Engineer: A tryptophan at the end of a helix, with tyrosines and lysines nearby, marks this site on a NADAR domain-containing protein from Gammaproteobacteria.

The target is: MFTANLAMEKAFQFSRFDLSNPLSTCSAHPILLDDENWLTCEHYVQAKTLRSAQHAQKVASLPTGEKAYAYGKAWYRANIADYKTTAPIMMKRALYTKVQMYEEVREALFATEDRLIVETSQYDYFWGIGRDQRGLNHIGKAWMDIRDKLQAAS

The starting 68-residue minibinder is: NLSESERAFLRGEIRMARGFIRKLEARLRRLEASDDDSEEREMKIDETRQDIRDNRFVLEMLEEELAQ

Predicted structure:
Amino acid sequence: MFTANLAMEKAFQFSRFDLSNPLSTCSAHPILLDDENWLTCEHYVQAKTLRSAQHAQKVASLPTGEKAYAYGKAWYRANIADYKTTAPIMMKRALYTKVQMYEEVREALFATEDRLIVETSQYDYFWGIGRDQRGLNHIGKAWMDIRDKLQAAS
Amino acid sequence: NLSESERAFLRGEIRMARGFIRKLEARLRRLEASDDDSEEREMKIDETRQDIRDNRFVLEMLEEELAQ
Repeated sequence: MFTANLAMEKAFQFSRFDLSNPLSTCSAHPILLDDENWLTCEHYVQAKTLRSAQHAQKVASLPTGEKAYAYGKAWYRANIADYKTTAPIMMKRALYTKVQMYEEVREALFATEDRLIVETSQYDYFWGIGRDQRGLNHIGKAWMDIRDKLQAAS
Repeated sequence: NLSESERAFLRGEIRMARGFIRKLEARLRRLEASDDDSEEREMKIDETRQDIRDNRFVLEMLEEELAQ
């Protein structure tokens, strides 16, 4: 058993596409943010990181977070210039809003206790942990930052 | 029914999606033909295949919308 596998055994692991998990960015937990309603956190992040207002409007109109993700990924070359800096900020804003609006999301987050939170995308090295566990895990980092902040305030 | 403006937008997006998929397919062929036997090459192949699947999903969604 390799050290990386053992660390993952202790982590709270989830997929952004698992709609049954309240920590999923695609779960059906609409948010109110920037004076607009968004069907999921995924819709918000994809819309705020596309350069074109027309593409942002299109992605915001899609019926599911999975489709919003796929649309934004297909247009990745049309992303804002500072995507790597701005996208984690937008994701954290969306997830913080989500956890404040929904008790079940807050309960799911606190049930992770003090564990490492890992988004298990095999191919998304920016948002998830990737296949070889070298991914930046920005979704998991955002949740851990939010968890720490909310625990400190309680 | 979609307006003429909305149909023109969808046709543009469909053309761009098809072009991008062709570029990804060419990248995949180059990776598969490479003599490089590294783990890094295999990961790039897997990533490129996933990118193709993701873009085909979007293309099909756009084509369905235009057909309505």

Analyst: That tryptophan is the target's Trp75, and the binder meets the site with two helices. Every structure and binding outcome here is computed, with no measured affinity behind it. Each mutant is built on and compared with the reference, the best design so far.

Engineer: In the binder's second helix, Glu47 grazes target Tyr123 and Tyr125, while Met61 rests on target Leu62 and Lys67. My budget covers only predicted gains in binding. Does Glu47Asn with Met61Arg qualify?

Analyst: It doesn't; predicted binding drops sharply, and no reliable pose emerges. Arginine beside Lys67 could be repelled, but either substitution may be responsible.

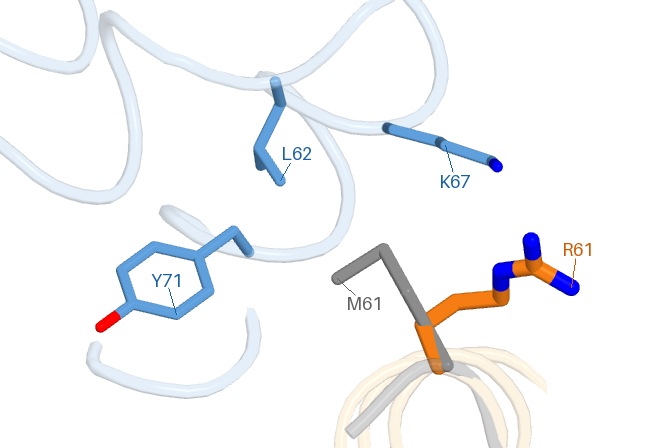
Met61Arg overlaid on the earlier pose near target Leu62, Lys67 and Tyr71, with the old side chain gray, the new one orange and target residues blue. Here and below, any dashes link polar atoms that lie close in one sampled model; the text counts only contacts that most of the models share.

Engineer: Take that same Glu47, at the edge of the two tyrosines. Might Glu47Leu be expected to bind more poorly?

Analyst: No; it should bind better. Leucine packs against both target rings, which probably suit a hydrocarbon better than a carboxylate. This mutant becomes the reference.

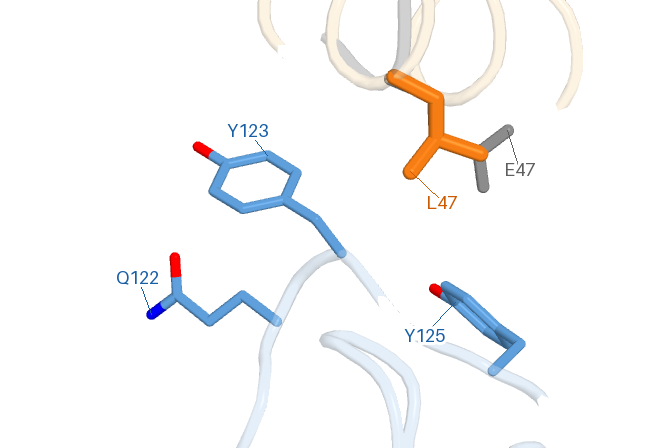
Glu47Leu beside target Gln122, Tyr123 and Tyr125.

Engineer: Also in the second helix, Phe57 lies against target Lys67 and Ala70, and the binder's own Leu62 brushes target Lys58, Tyr76 and Arg77. Is complex formation favoured by Phe57Glu with Leu62Met?

Analyst: It is strongly disfavoured in the prediction, with no dependable placement. Replacing an aromatic cover with a charge may be costly, though the methionine could contribute.

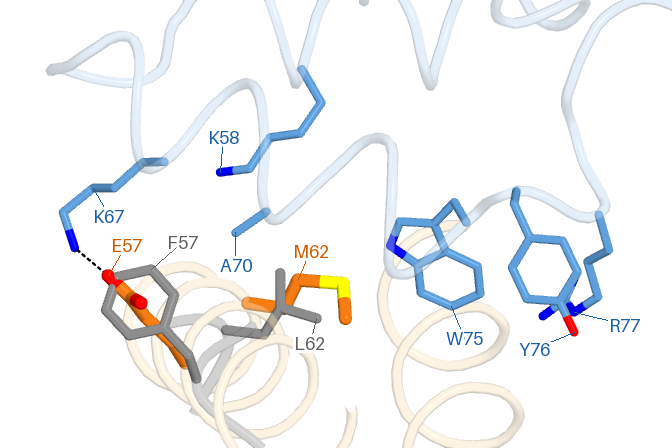
Phe57Glu and Leu62Met with target Lys58, Lys67, Ala70 and Trp75 to Arg77.

Engineer: Binder Gln50 leans on target Tyr123. How does Gln50Asn affect the predicted favourability of binding?

Analyst: It goes up, so we carry Asn50 forward. It keeps the Tyr123 contact, and binder Asn55 gains a hydrogen bond to the backbone of target Trp75. The shorter amide may let the helix settle more comfortably.

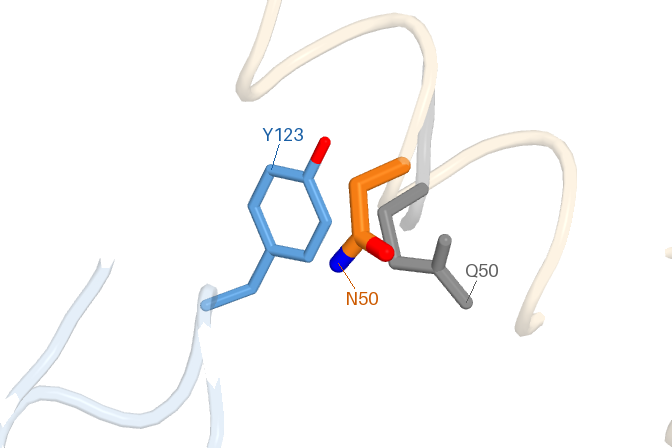
Gln50Asn beside target Tyr123.

Engineer: Leu24, in the first helix, touches target Trp75, while Asp54, in the second, has no steady partner in this reference. Report the expected binding outcome of Leu24Tyr with Asp54Ile.

Analyst: Likely impaired. Tyr24 still touches Trp75, and Ile54 reaches target Ala70 and Lys73. But the Asn55 hydrogen bond disappears, as does packing of binder Phe9 on target Lys58 and binder Met61 on target Tyr71. Those losses may outweigh the local gain.

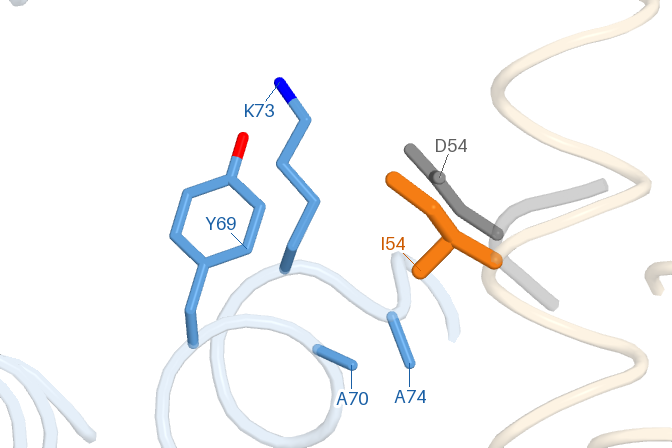
Asp54Ile among target Tyr69, Ala70, Lys73 and Ala74.

Engineer: Phe20, in the first helix, meets target Trp75 and Tyr76. Val58, in the second, sits on target Ala70 and Tyr71. Is the interaction likely to be reinforced by Phe20Ile with Val58Phe?

Analyst: No, likely severely undermined, leaving no trustworthy pose. A ring at 58 may crowd the target helix, and removing one at 20 may cost aromatic packing. The two effects can't be separated.

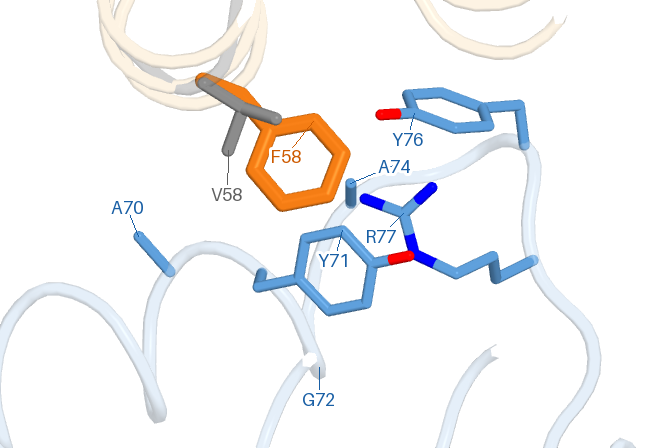
Val58Phe overlaid on the earlier pose near target Ala70, Tyr71 and Ala74.

Engineer: Gly19, in the first helix, makes no lasting target contact. Does Gly19Leu earn a place in my budget?

Analyst: It doesn't; predicted binding is about flat. Leucine generally suits a helix better than glycine, but it finds no steady partner on the target either. The reference stands.

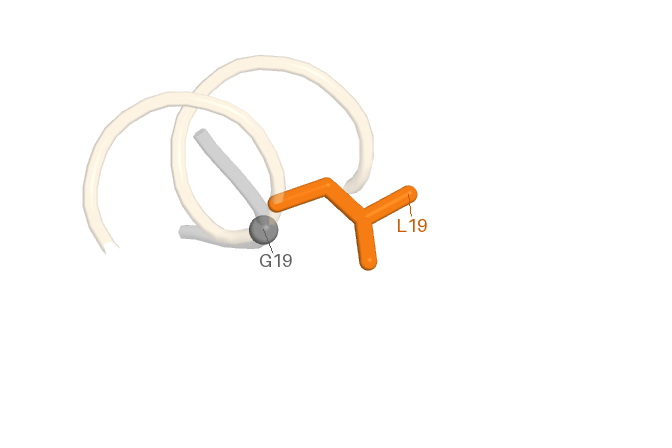
Gly19Leu, with no target residue close enough to draw.

Engineer: Binder Asn50 rests on target Tyr123. Should we expect poorer binding from Asn50Asp?

Analyst: Yes, much poorer binding is expected, although the aspartate keeps Tyr123 and forms a salt bridge with target Lys73. Binder Asp54 also gains contact with Lys73, while the Asn55 hydrogen bond and Met61's contact with target Tyr71 vanish. Another acid beside binder Asp51 and Asp54 may pull the interface out of place.

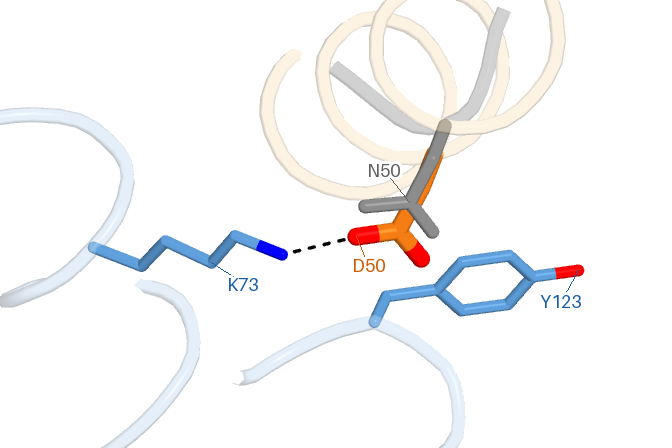
Asn50Asp with target Lys73 and Tyr123.

Engineer: One turn from Asn50 and its Tyr123 contact, binder Asp46 packs against target Arg131 and forms a salt bridge with it. Do Asp46Trp and Asn50Ile together favour the complex?

Analyst: They are predicted to disfavour it heavily, and the pose becomes uncertain. Tryptophan cannot keep that salt bridge, and isoleucine removes a polar group, so either could matter.

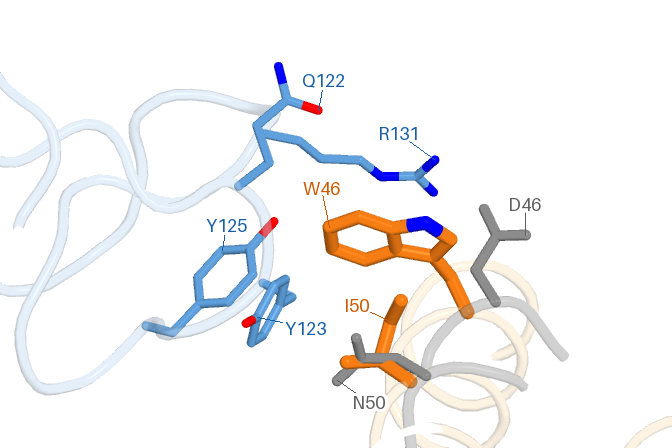
Asp46Trp and Asn50Ile near target Tyr123, Tyr125 and Arg131.

Engineer: In the first helix, Ala17 touches target Tyr76 and Leu24 touches target Trp75. What do Ala17Ile and Leu24Tyr do to the favourability of binding?

Analyst: It is predicted to rise, and both enter the reference. Ile17 packs on Trp75, while Tyr24 only skims target Tyr76 and Arg77. Binder Glu13 and Met16 gain contact with Trp75, including a hydrogen bond from Glu13. Binder Met16 and Phe20 leave Tyr76, and the Asn55 hydrogen bond goes. Closer enclosure of the tryptophan plausibly compensates, though neither substitution earns sole credit.

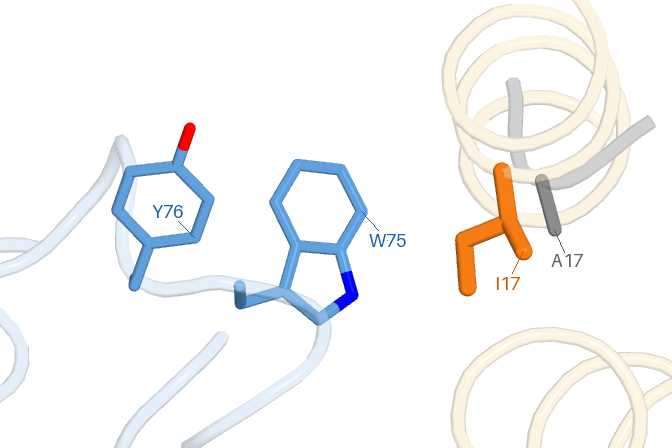
Ala17Ile beside target Trp75 and Tyr76.

Engineer: Phe9, in the first helix, contacts target Gln54 and Lys58, and binder Val58 covers target Ala70, Tyr71 and Ala74. How should Phe9Met with Val58Ile compare with the reference?

Analyst: Binding is likely greatly impaired, with no convincing pose. Both mutants that enlarge Val58 fare badly, suggesting tight space, but each carries a second substitution, here the loss of a ring.

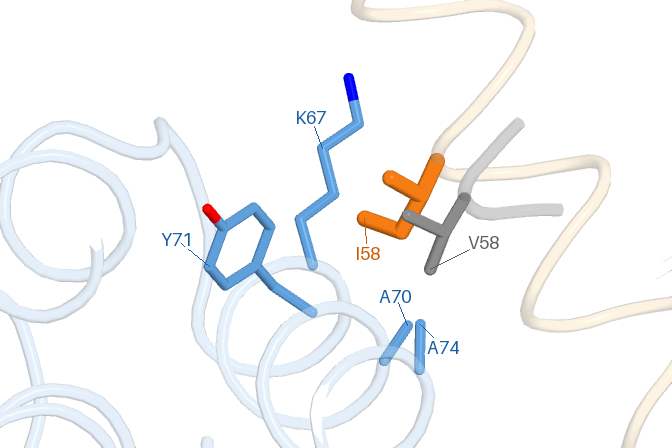
Val58Ile near target Lys67, Ala70, Tyr71 and Ala74.

Engineer: Binder Asp54 now packs against target Lys73 and forms a salt bridge with it. Would Asp54Ile alone reinforce the interaction?

Analyst: No, it likely undermines it. Isoleucine packs on target Ala70 and Lys73, but the lysine loses its salt bridges to both Asp54 and binder Asp51. In this setting, the packing apparently doesn't repay that loss.

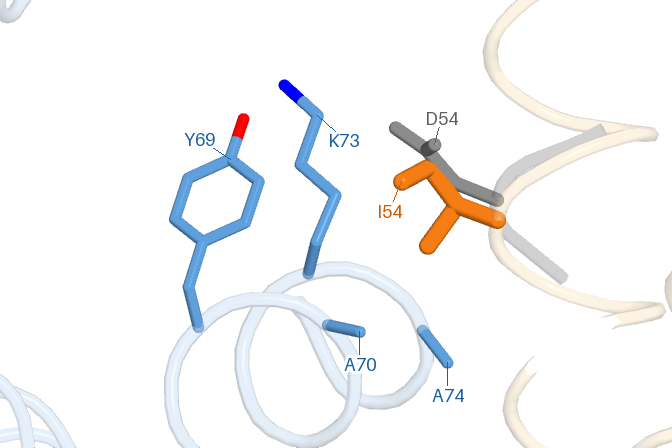
Asp54Ile with target Tyr69, Ala70, Lys73 and Ala74.

Engineer: Lys23, in the first helix, has no steady hold on the target. Is Lys23Glu worth paying for?

Analyst: No; predicted binding falls steeply, and no reliable pose remains. Target contacts don't explain this. The charge reversal might disturb the binder itself.

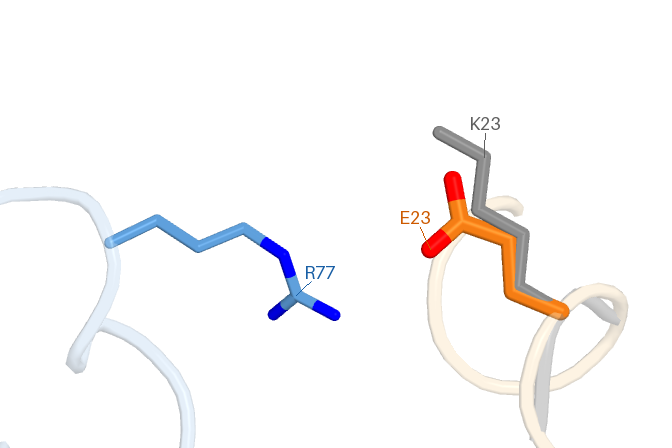
Lys23Glu overlaid on the earlier pose near target Arg77.

Engineer: Asn1, in the binder's opening loop, also lacks a stable contact. Might Asn1Gly bind more poorly?

Analyst: No; binding should be similar. Glycine makes no steady contact either, as one might expect at a chain end. We keep Asn1.

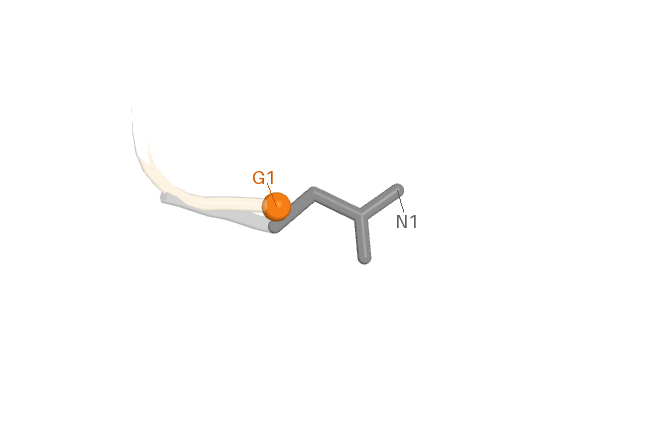
Asn1Gly, with no target residue near enough to show.

Engineer: Binder Ile17 presses on target Trp75, and binder Leu62 grazes target Lys58. Is complex formation favoured or disfavoured by Ile17Val with Leu62Met?

Analyst: Strongly disfavoured, by prediction. Valine still touches Trp75, while methionine has no steady target contact. A smaller side chain may cover the ring less well, but Leu62Met appears in two poor mutants and could share the blame.

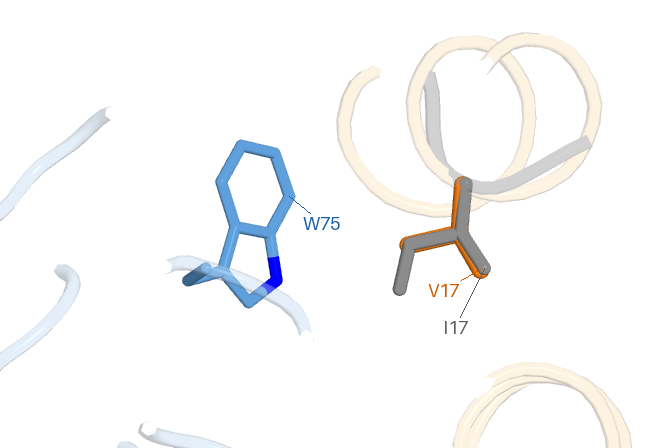
Ile17Val beside target Trp75.

Engineer: Glu13, in the first helix, packs against target Tyr71 and Trp75 and hydrogen-bonds to both. How does Glu13Arg affect the favourability of binding?

Analyst: It goes far down in the prediction, with no credible pose. Arginine's side chain cannot accept those hydrogen bonds, and it would probably bring positive charge near target Lys58.

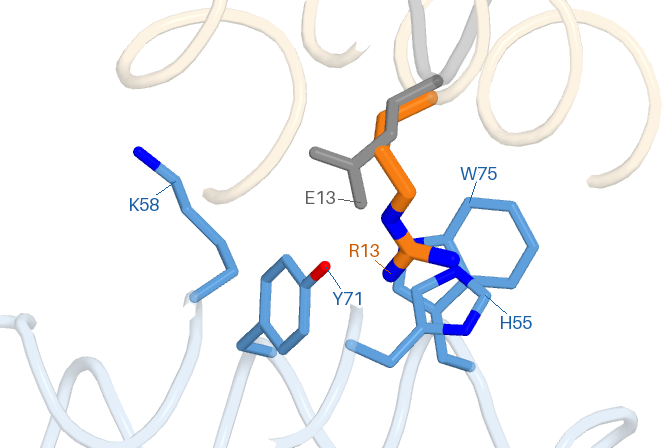
Glu13Arg overlaid on the earlier pose among target His55, Lys58, Tyr71 and Trp75.

Engineer: Binder Gly19 still has no steady contact, and binder Asp54 still pairs with target Lys73. What is the expected outcome of Gly19Leu with Asp54Ile?

Analyst: Likely improved, and both are carried forward. Leu19 has no steady target contact, and Ile54 packs on target Ala70 and Lys73. Binder Asp51 again loses its salt bridge, and binder Leu47 leaves target Tyr125. Neither substitution helped alone, though Gly19Leu was on an earlier reference. The contacts don't explain the gain; perhaps a firmer first helix lets the isoleucine's packing pay off.

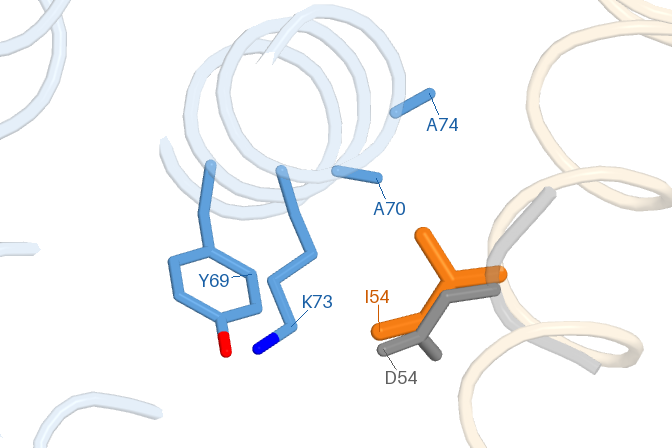
Asp54Ile near target Tyr69, Ala70, Lys73 and Ala74.

Engineer: Binder Glu13 retains its packing and hydrogen bonds with target Tyr71 and Trp75. Is Glu13Met likely to reinforce the interaction?

Analyst: No, it is likely to undermine it badly. Methionine packs on both rings and on target His55, yet makes neither hydrogen bond. Together with the arginine result, this suggests that the position needs an acceptor as well as bulk.

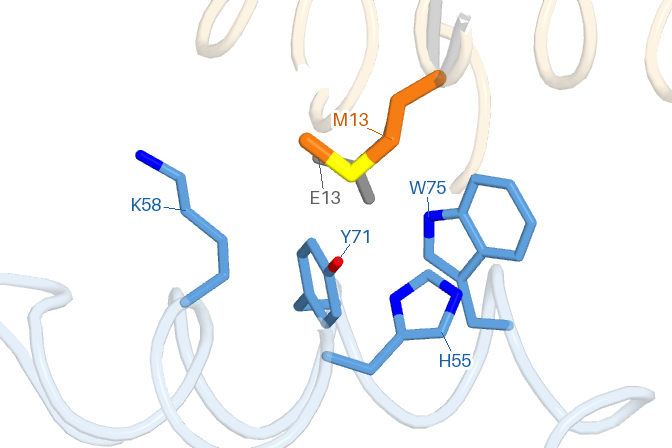
Glu13Met among target His55, Lys58, Tyr71 and Trp75.

Engineer: Which design comes out best, and what does this target want?

Analyst: The best carries Ala17Ile, Gly19Leu, Leu24Tyr, Glu47Leu, Gln50Asn and Asp54Ile. It is predicted to bind far better than the start, with a confidently modelled interface.

Its sequence is: NLSESERAFLRGEIRMIRLFIRKYEARLRRLEASDDDSEEREMKIDLTRNDIRINRFVLEMLEEELAQ

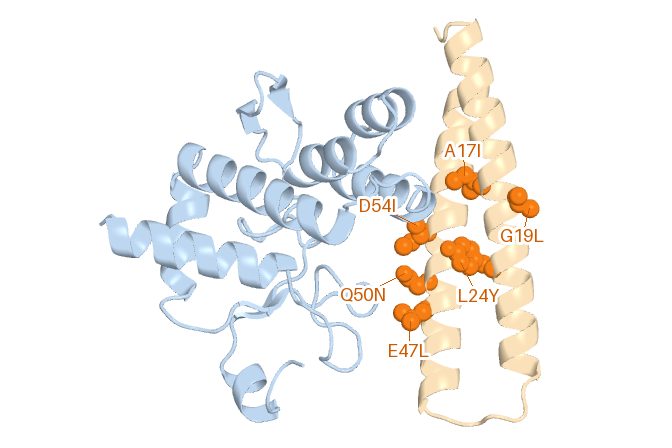
The final complex, with the target pale blue, the binder pale orange and side chains that differ from the start as orange spheres.

Analyst: The predictions favour surrounding target Trp75 with binder Met16, Ile17 and Phe20, while Glu13 hydrogen-bonds to it and to target Tyr71. Near target Tyr123, they favour leucine at binder position 47 and a short neutral amide at 50. Binder Phe57, Val58 and Met61 supply nonpolar packing along the target helix from Lys67 to Ala74, with isoleucine at 54 favoured only alongside Leu19. At the margins, binder Phe9 covers target Gln54 and His55, and binder Asp46 and Glu65 pair with target Arg131 and Lys58.

The predictions argue against replacing Glu13 with arginine or methionine, or putting an acid at 23 or 50. Less certainly, since the evidence comes from paired substitutions, they discourage enlarging Val58, placing charges at 57 or 61, or giving up Asp46 or the binder's Leu62.